The target is a TNase-like domain-containing protein from Alphaproteobacteria.

Target sequence: MFARHIMAICASMMIAPSAWAEEEKLPGPIPARVIRVVDGDTVTVRARIWLGQDVETSVRLSGIDTPEKRGKCEAERQAALQAEAFTAARAAPDSLVFLHDVIADKYGKRVVARILSAQGEDLGRALIAARLARPYDGGHKDGWCGN

Starting binder sequence: DEEDYEYMRLLLKMQKNRPKSNPADVNVILAVAEGMVNLIGRKLPEEKKEKYKEALELAKKALEKGEDFEKIREEILKVMEKIVEYAKKRL

The two are predicted to dock like this:
């Protein structure tokens, strides 16, 4: 009595997900030299992305909402000016900063990132602590005009 | 120029309106003052720029030591007033 069990080995073809189909993100740290402060939540930098390779880009601070310089009320416009001065103190022109969690902005040639000082201070968190920015994760935005 | 003067004047005015009783407000005033020095850039003579940065660094160290923050606030505002006066003279 010979019962041979023929085991049909179905080789499951594992389809690896396309790694490049996901949004590209660079965790950092990426060293960068500040070129200029654009406003409270945006600076232009020269980032060292590789050995001897620099990229000039605008960096928008991730995870925060700031008042607009073209806001509808004087209070918002003035808060925007204070935020810009605060950012210039932390990310002074010609100073070294570090970019973290860098992603491309969907509409432009700029990136969205965290910016850390050489001492490790997170600029976005500092702005929130100074009440010159608010945390923002994509939900509803409150106004800046006190209504 | 006129835009620089208005910008610096408004920054100073906003800091003067901050409460005197809160050390956290003095830290914000200090940061705004440091930002004003950096934003005015090369329009401020290097000699004055270095002098104001040194004064603000002393104020920063005094705040970290927990010294009289109301007096430190006044010293920071004086630096900001000098920057505003310089911007006004360029009109």
């Amino acid at each position: 009595m010979f019962a041979r069990h023929i085991m049909a080995i179905c080789a499951s073809m594992m389809i690896a997900p396309s790694a490049w189909a996901e949004e590209e993100k660079l965790p950092g740290p990426i060293p960068a030299r500040v070129i200029r402060v654009v406003d409270g939540d945006t600076v232009t930098v020269r980032a060292r992305i590789w050995l001897g390779q620099d990229v000039e880009t605008s960096v928008r601070l991730s995870g925060i909402d700031t008042p607009e310089k073209r806001g509808k009320c004087e209070a918002e416009r003035q808060a925007a000016l204070q935020a810009e001065a605060f950012t210039a103190a932390r990310a002074a022109p010609d100073s070294l900063v570090f970019l973290h969690d860098v992603i491309a902005d969907k509409y432009g040639k700029r990136v969205v990132a965290r910016i850390l000082s050489a001492q490790g201070e997170d600029l976005g968190r500092a702005l929130i602590a100074a009440r010159l920015a608010r945390p923002y994760d994509g939900g509803h935005k409150d106004g800046w005009c006190g209504n | 120029d006129e835009e620089d003067y208005e910008y610096m004047r408004l920054l100073l005015k906003m800091q003067k309106n901050r409460p005197k009783s809160n050390p956290a407000d003095v830290n914000v005033i200090l940061a705004v003052a440091e930002g004003m020095v950096n934003l005015i850039g090369r329009k401020l003579p290097e000699e004055k720029k270095e002098k104001y940065k040194e004064a603000l660094e002393l104020a920063k160290k005094a705040l970290e030591k927990g010294e009289d923050f109301e007096k430190i606030r006044e010293e920071i505002l004086k630096v900001m007033e000098k920057i505003v006066e310089y911007a006004k003279k360029r009109l």

All structures and binding outcomes described here are computational estimates, and none has been measured.

## Design 1: Leu39→Tyr

The Leu39→Tyr variant is predicted to bind far less tightly than its parent, the starting design. Leu39, on the binder's second helix, packs against target Ala85 and Ala88. Tyrosine yields no reliable model of the complex, perhaps because its ring fits this small patch poorly.

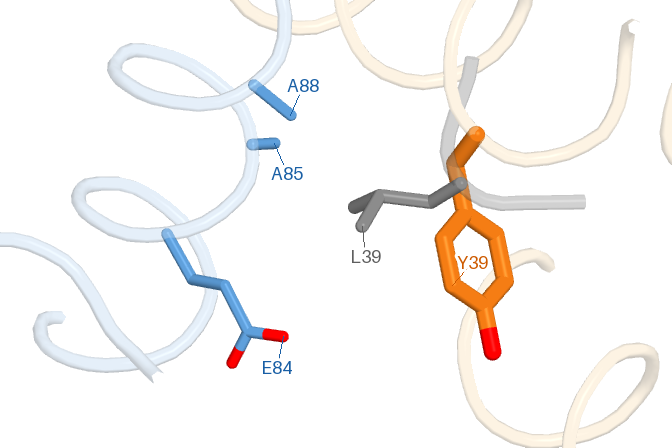
Leu39→Tyr beside target Glu84, Ala85 and Ala88, with the old side chain gray, the new one orange and target residues blue. Throughout, dashed lines are the polar contacts of just the one model drawn; the text counts only contacts that most of the models share.

## Design 2: Tyr7→His + Leu39→Val

With Tyr7→His + Leu39→Val, computed binding strength shrinks sharply. In the parent, Tyr7 on the first helix rests on target Leu81. Both swaps reduce nonpolar surface, but the variant has no dependable placement, and neither can be blamed alone.

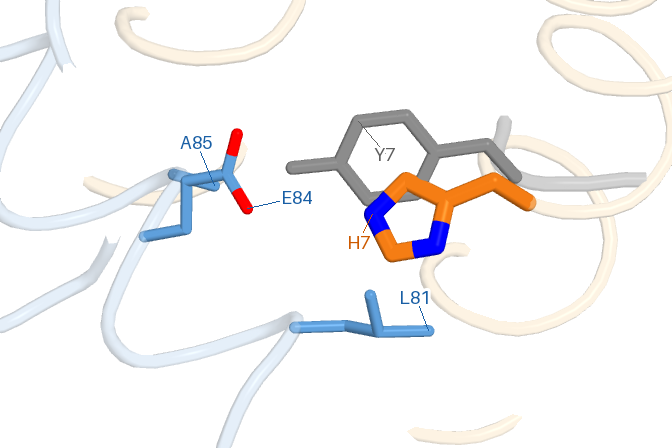
Tyr7→His, overlaid on the parent's pose, near target Leu81, Glu84 and Ala85.

## Design 3: Val28→Ala

Predicted affinity after Val28→Ala stands far below the parent's. Val28, on the second helix, packs against target Ala130. Alanine leaves the binding mode uncertain, suggesting that a lone methyl group is too short to maintain this contact.

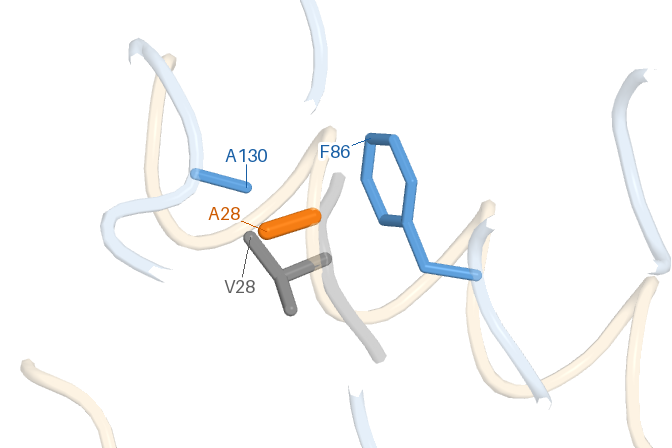
Val28→Ala near target Phe86 and Ala130.

## Design 4: Tyr7→His + Gly35→Pro

On this prediction, Tyr7→His + Gly35→Pro would make binding much weaker. Gly35, in the second helix, only grazes target Ala85, Ala88 and Ala89. Proline could distort that helix, while histidine could weaken packing on target Leu81. No convincing complex emerges, and the effects cannot be separated.

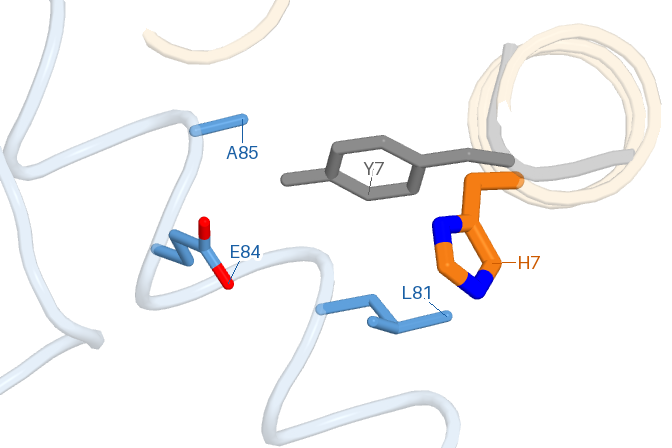
Tyr7→His, superimposed on the parent's pose, beside target Leu81, Glu84 and Ala85.

## Design 5: Tyr7→Phe + Leu10→Arg

For Tyr7→Phe + Leu10→Arg, the prediction is greatly reduced binding. Leu10, on the first helix, lightly brushes target Gln78 and Leu81. Arginine brings a charge near that leucine, and phenylalanine removes the hydroxyl at position 7. Either might explain why the variant finds no reliable position.

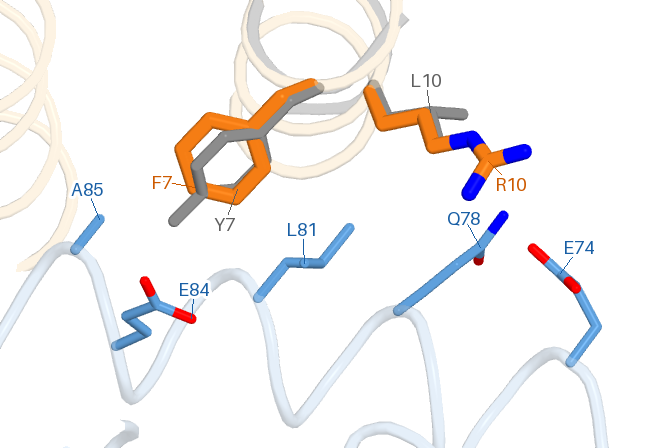
Tyr7→Phe + Leu10→Arg near target Gln78, Leu81 and Glu84.

## Design 6: Leu10→Ile

The Leu10→Ile variant is expected to bind far more tightly than the parent. Where leucine only skims target Gln78 and Leu81, isoleucine packs against both. The two residues are isomers, so the gain probably comes from shape, with the branch nearer the backbone meeting this surface better. This design becomes the parent.

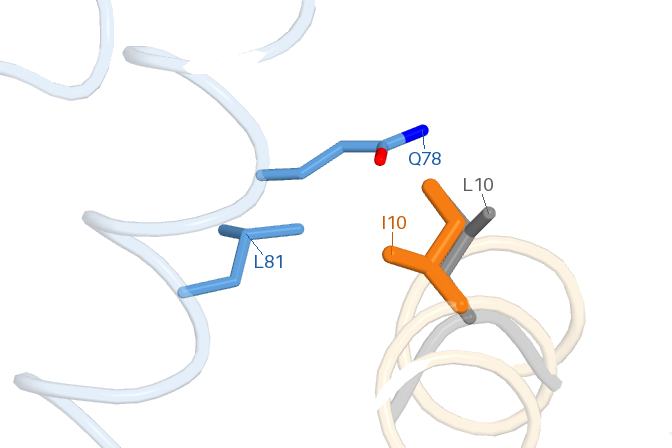
Leu10→Ile beside target Gln78 and Leu81.

## Design 7: Leu11→Phe + Val28→Asn

With Leu11→Phe + Val28→Asn, modelled binding strength falls steeply. Leu11, on the first helix, lies against target Leu81, Gln82 and Ala85, where a ring may be too bulky. Asparagine puts a polar group where valine meets target Ala130. Without a trustworthy complex, the cause remains open.

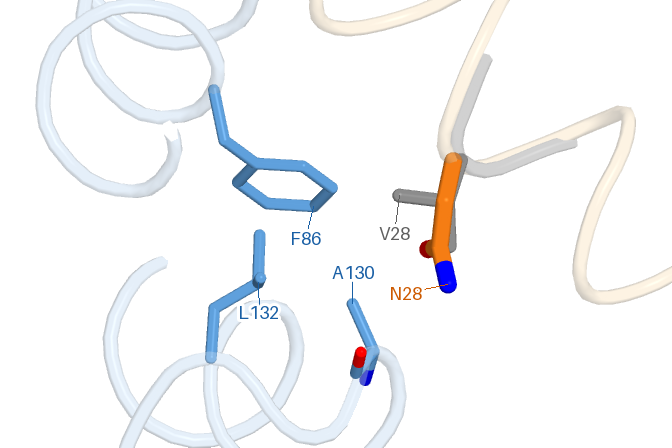
Val28→Asn, overlaid on the parent's pose, near target Phe86, Ala130 and Leu132.

## Design 8: Ile10→Asn + Val32→Tyr

Computed affinity after Ile10→Asn + Val32→Tyr lies far below the parent's. Asparagine replaces the nonpolar side chain packed on target Gln78 and Leu81. Tyrosine adds bulk to the second helix, where Val32 just reaches target Gln82 and Ala85. The placement becomes uncertain, and either swap could be responsible.

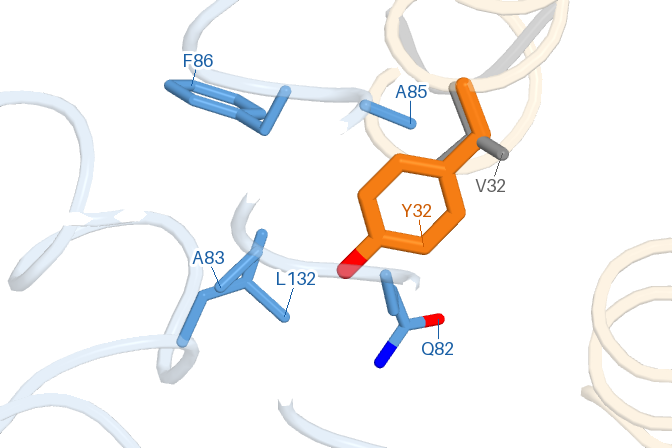
Val32→Tyr, laid over the parent's pose, near target Gln82, Ala85 and Phe86.

## Design 9: Ala31→Ser

According to the prediction, Ala31→Ser would make binding stronger. Serine keeps alanine's packing on target Phe86 and adds a hydrogen bond to target Arg90. Binder Asn38 also regains its original packing on target Ala92. The hydroxyl plausibly helps by supplying a polar contact with little added bulk, and the swap passes into the parent.

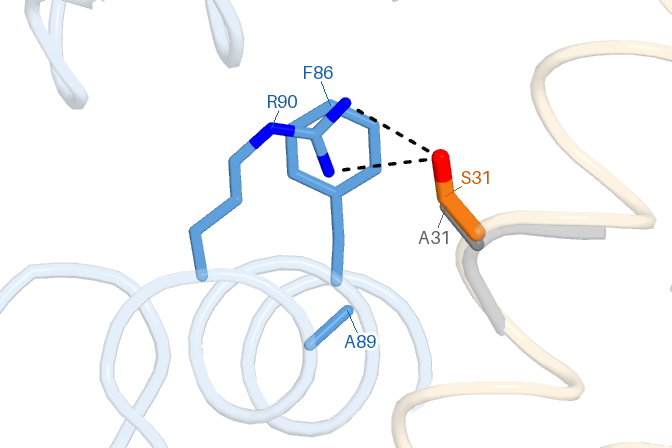
Ala31→Ser beside target Phe86, Ala89 and Arg90.

## Design 10: Met14→Ala

The predicted effect of Met14→Ala is little or no change in binding. Met14, on the first helix, packs against target Gln78 and Gln82, whereas alanine reaches only Gln82. Its contact with Gln78 therefore seems dispensable. The parent keeps methionine.

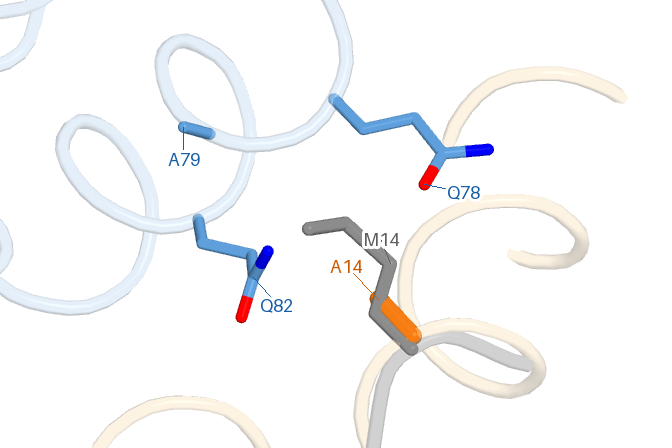
Met14→Ala near target Gln78, Ala79 and Gln82.

## Design 11: Leu39→Lys

The Leu39→Lys variant should, by the model, bind less tightly than the parent. Lysine trades packing on target Ala85 and Ala88 for a salt bridge to target Glu84, but approaches the like charge of target Lys69. Binder Tyr7 also loses the hydrogen bond it makes to Glu84 in the parent. The bridge apparently does not repay these costs.

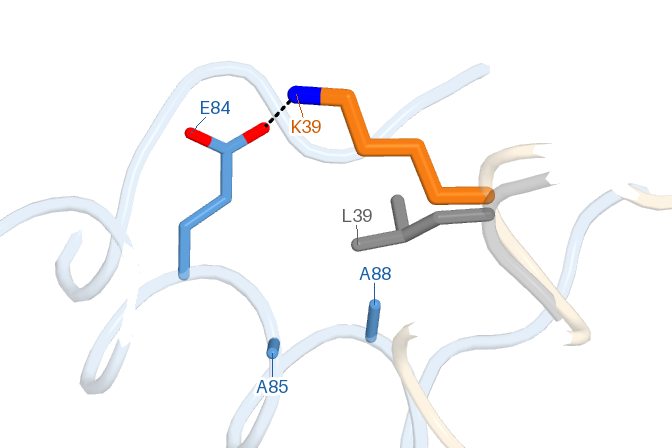
Leu39→Lys beside target Glu84, Ala85 and Ala88.

## Design 12: Gln15→Phe

For the Gln15→Phe variant, predicted binding strength drops markedly. Gln15, on the first helix, forms a hydrogen bond with target Gln82. Phenylalanine cannot make that bond and adds bulk, which may be why no credible bound arrangement appears.

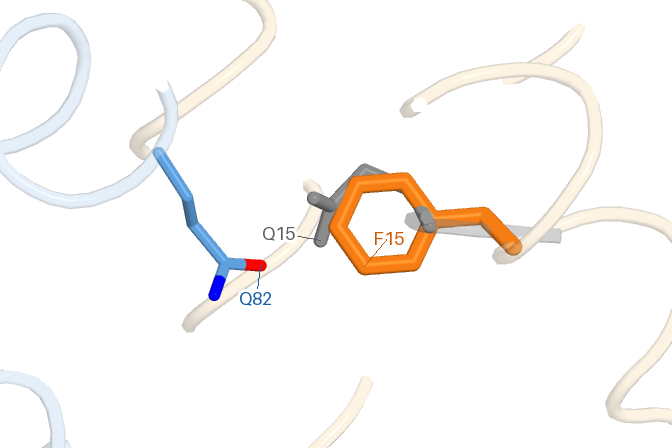
Gln15→Phe, superimposed on the parent's pose, beside target Gln82.

## Design 13: Leu39→Thr

Modelled affinity after Leu39→Thr stands far below the parent's, and no reliable complex forms in the prediction. Shorter and more polar than leucine, threonine probably covers target Ala85 and Ala88 poorly. Together with the other swaps here, this suggests that both leucine's shape and its nonpolar character matter.

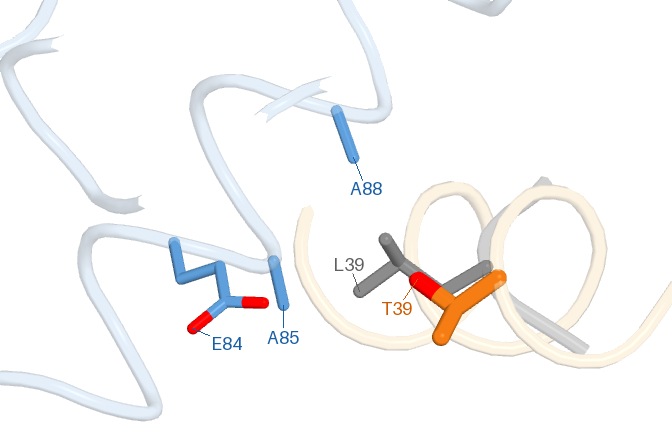
Leu39→Thr near target Glu84, Ala85 and Ala88.

## Design 14: Met14→Gln

On this estimate, Met14→Gln would make binding much weaker. Glutamine preserves the packing on target Gln78 and Gln82 and adds a hydrogen bond to the Gln78 backbone, so the contacts do not explain the result. Since alanine is tolerated, the cost of partly burying a polar amide is one possibility.

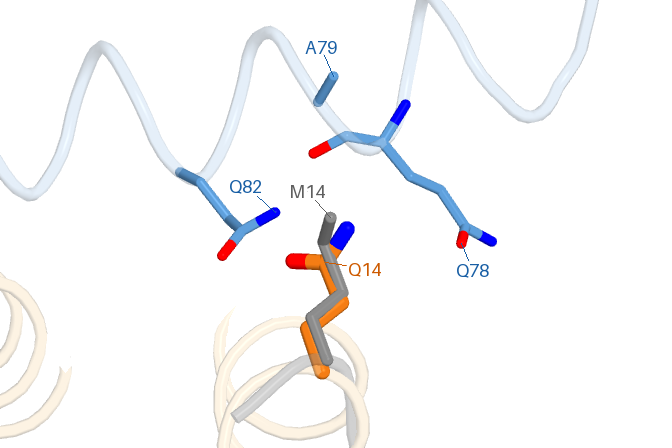
Met14→Gln beside target Gln78, Ala79 and Gln82.

## Design 15: Tyr7→Lys + Glu57→Ser

For Tyr7→Lys + Glu57→Ser, the prediction is enhanced binding. Tyr7 packs on target Leu81 and Glu84 and hydrogen-bonds to the latter. Lysine still lies against Leu81 but forms a salt bridge with Glu84. Position 57, on the binder's third helix, makes no consistent target contact before or after. The bridge is a plausible explanation, although neither swap is tested alone, and both enter the parent.

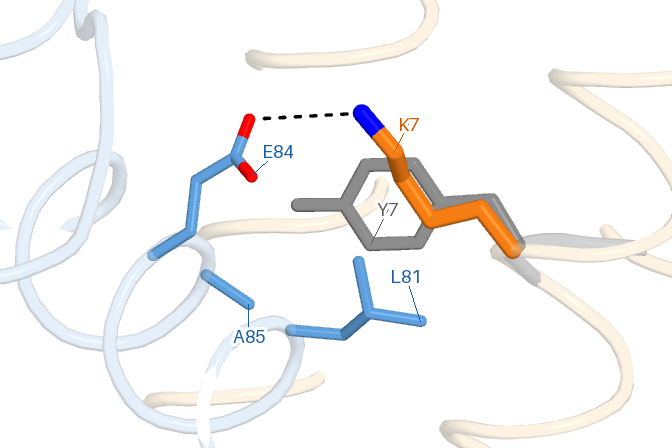
Tyr7→Lys beside target Leu81, Glu84 and Ala85.

## Design 16: Lys7→Ile

The Lys7→Ile variant is predicted to bind far less tightly than the parent, and its position on the target is unresolved. Isoleucine could in principle pack on target Leu81 but cannot pair with Glu84. Both lysine and tyrosine can serve these two residues at once, which may be what this position requires.

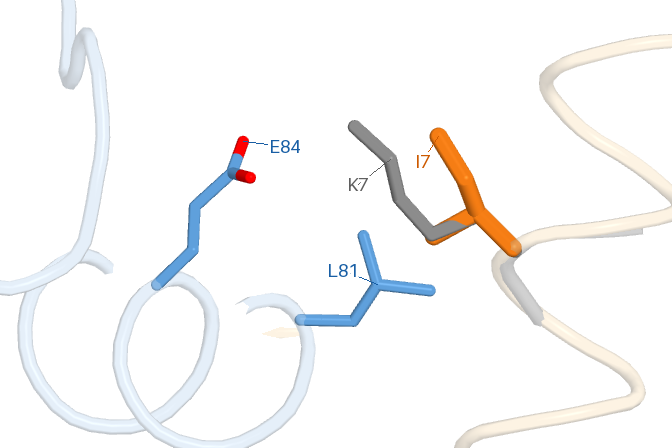
Lys7→Ile, overlaid on the parent's pose, near target Leu81 and Glu84.

## Design 17: Gly35→Ile

With Gly35→Ile, computed binding strength declines severely, and no convincing placement remains. Glycine faces target Ala85, Ala88 and Ala89 with little contact, yet that need not mean there is space to fill. A side chain this large probably holds the binder's helix away from the target's.

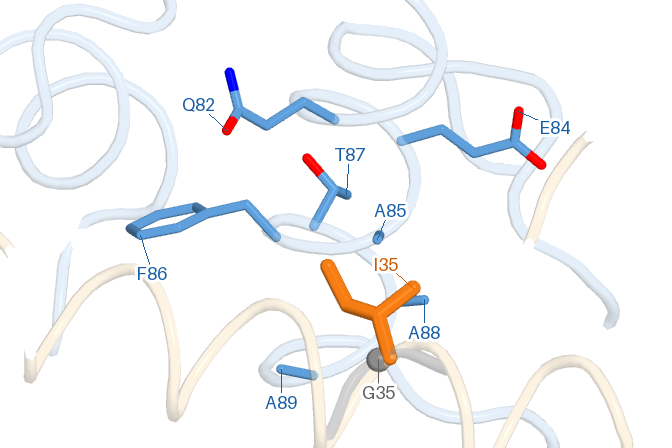
Gly35→Ile, laid over the parent's pose, facing target Ala85, Ala88 and Ala89.

## Design 18: Val28→Ile

Expected affinity after Val28→Ile stands about level with the parent's. Isoleucine packs on target Ala130 as valine does, so its extra carbon seems to be accommodated without benefit. The parent retains valine.

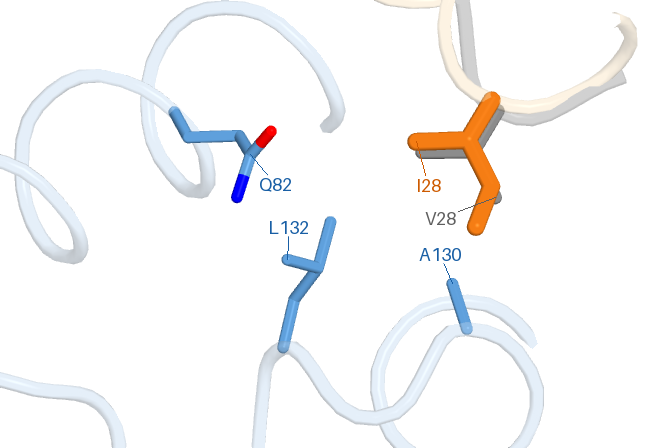
Val28→Ile near target Gln82, Ala130 and Leu132.

## What the target asks of a binder

The best design overall is design 15, which carries Tyr7→Lys + Leu10→Ile + Ala31→Ser + Glu57→Ser. Its interface is modelled with confidence, and it is predicted to bind far better than the starting design.

Final binder sequence: DEEDYEKMRILLKMQKNRPKSNPADVNVILSVAEGMVNLIGRKLPEEKKEKYKEALSLAKKALEKGEDFEKIREEILKVMEKIVEYAKKRL

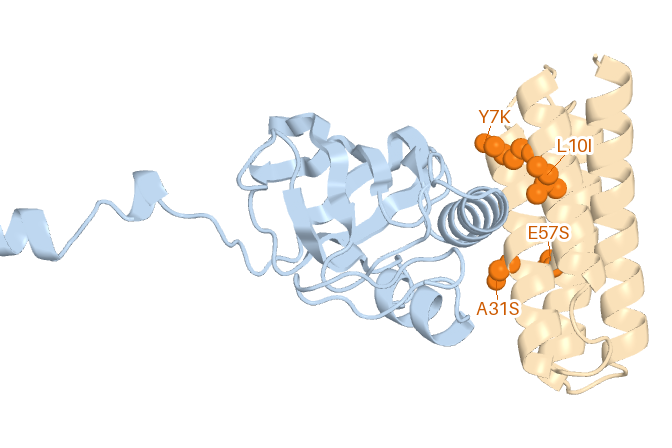
The final complex, with the target pale blue, the binder pale orange and side chains that differ from the start as orange spheres.

The predictions favor two binder helices fitted closely against the target's helical surface from Gln78 to Arg90. On the first, Lys7 packs on target Leu81 while pairing with Glu84, and Ile10 and Leu11 supply aliphatic packing around Leu81. Gln15 and the untested loop residue Arg18 hydrogen-bond to target Gln82. Position 14 accepts methionine or alanine.

On the second helix, the models favor valine or isoleucine at 28 against target Ala130, and serine at 31 against Phe86 and Arg90. They also favor glycine at 35 and leucine at 39, facing the target's alanines. Binder Glu34 and Asn38, neither of them varied, extend the interface to target Ala89, Ala92 and the backbone of Ala88.

The same predictions argue against isoleucine at 7, glutamine at 14, phenylalanine at 15, alanine at 28, bulk at 35, and aromatic, polar or charged replacements for Leu39. New hydrogen bonds and salt bridges accompany predicted gains only where the existing nonpolar packing survives, and even then they are no guarantee.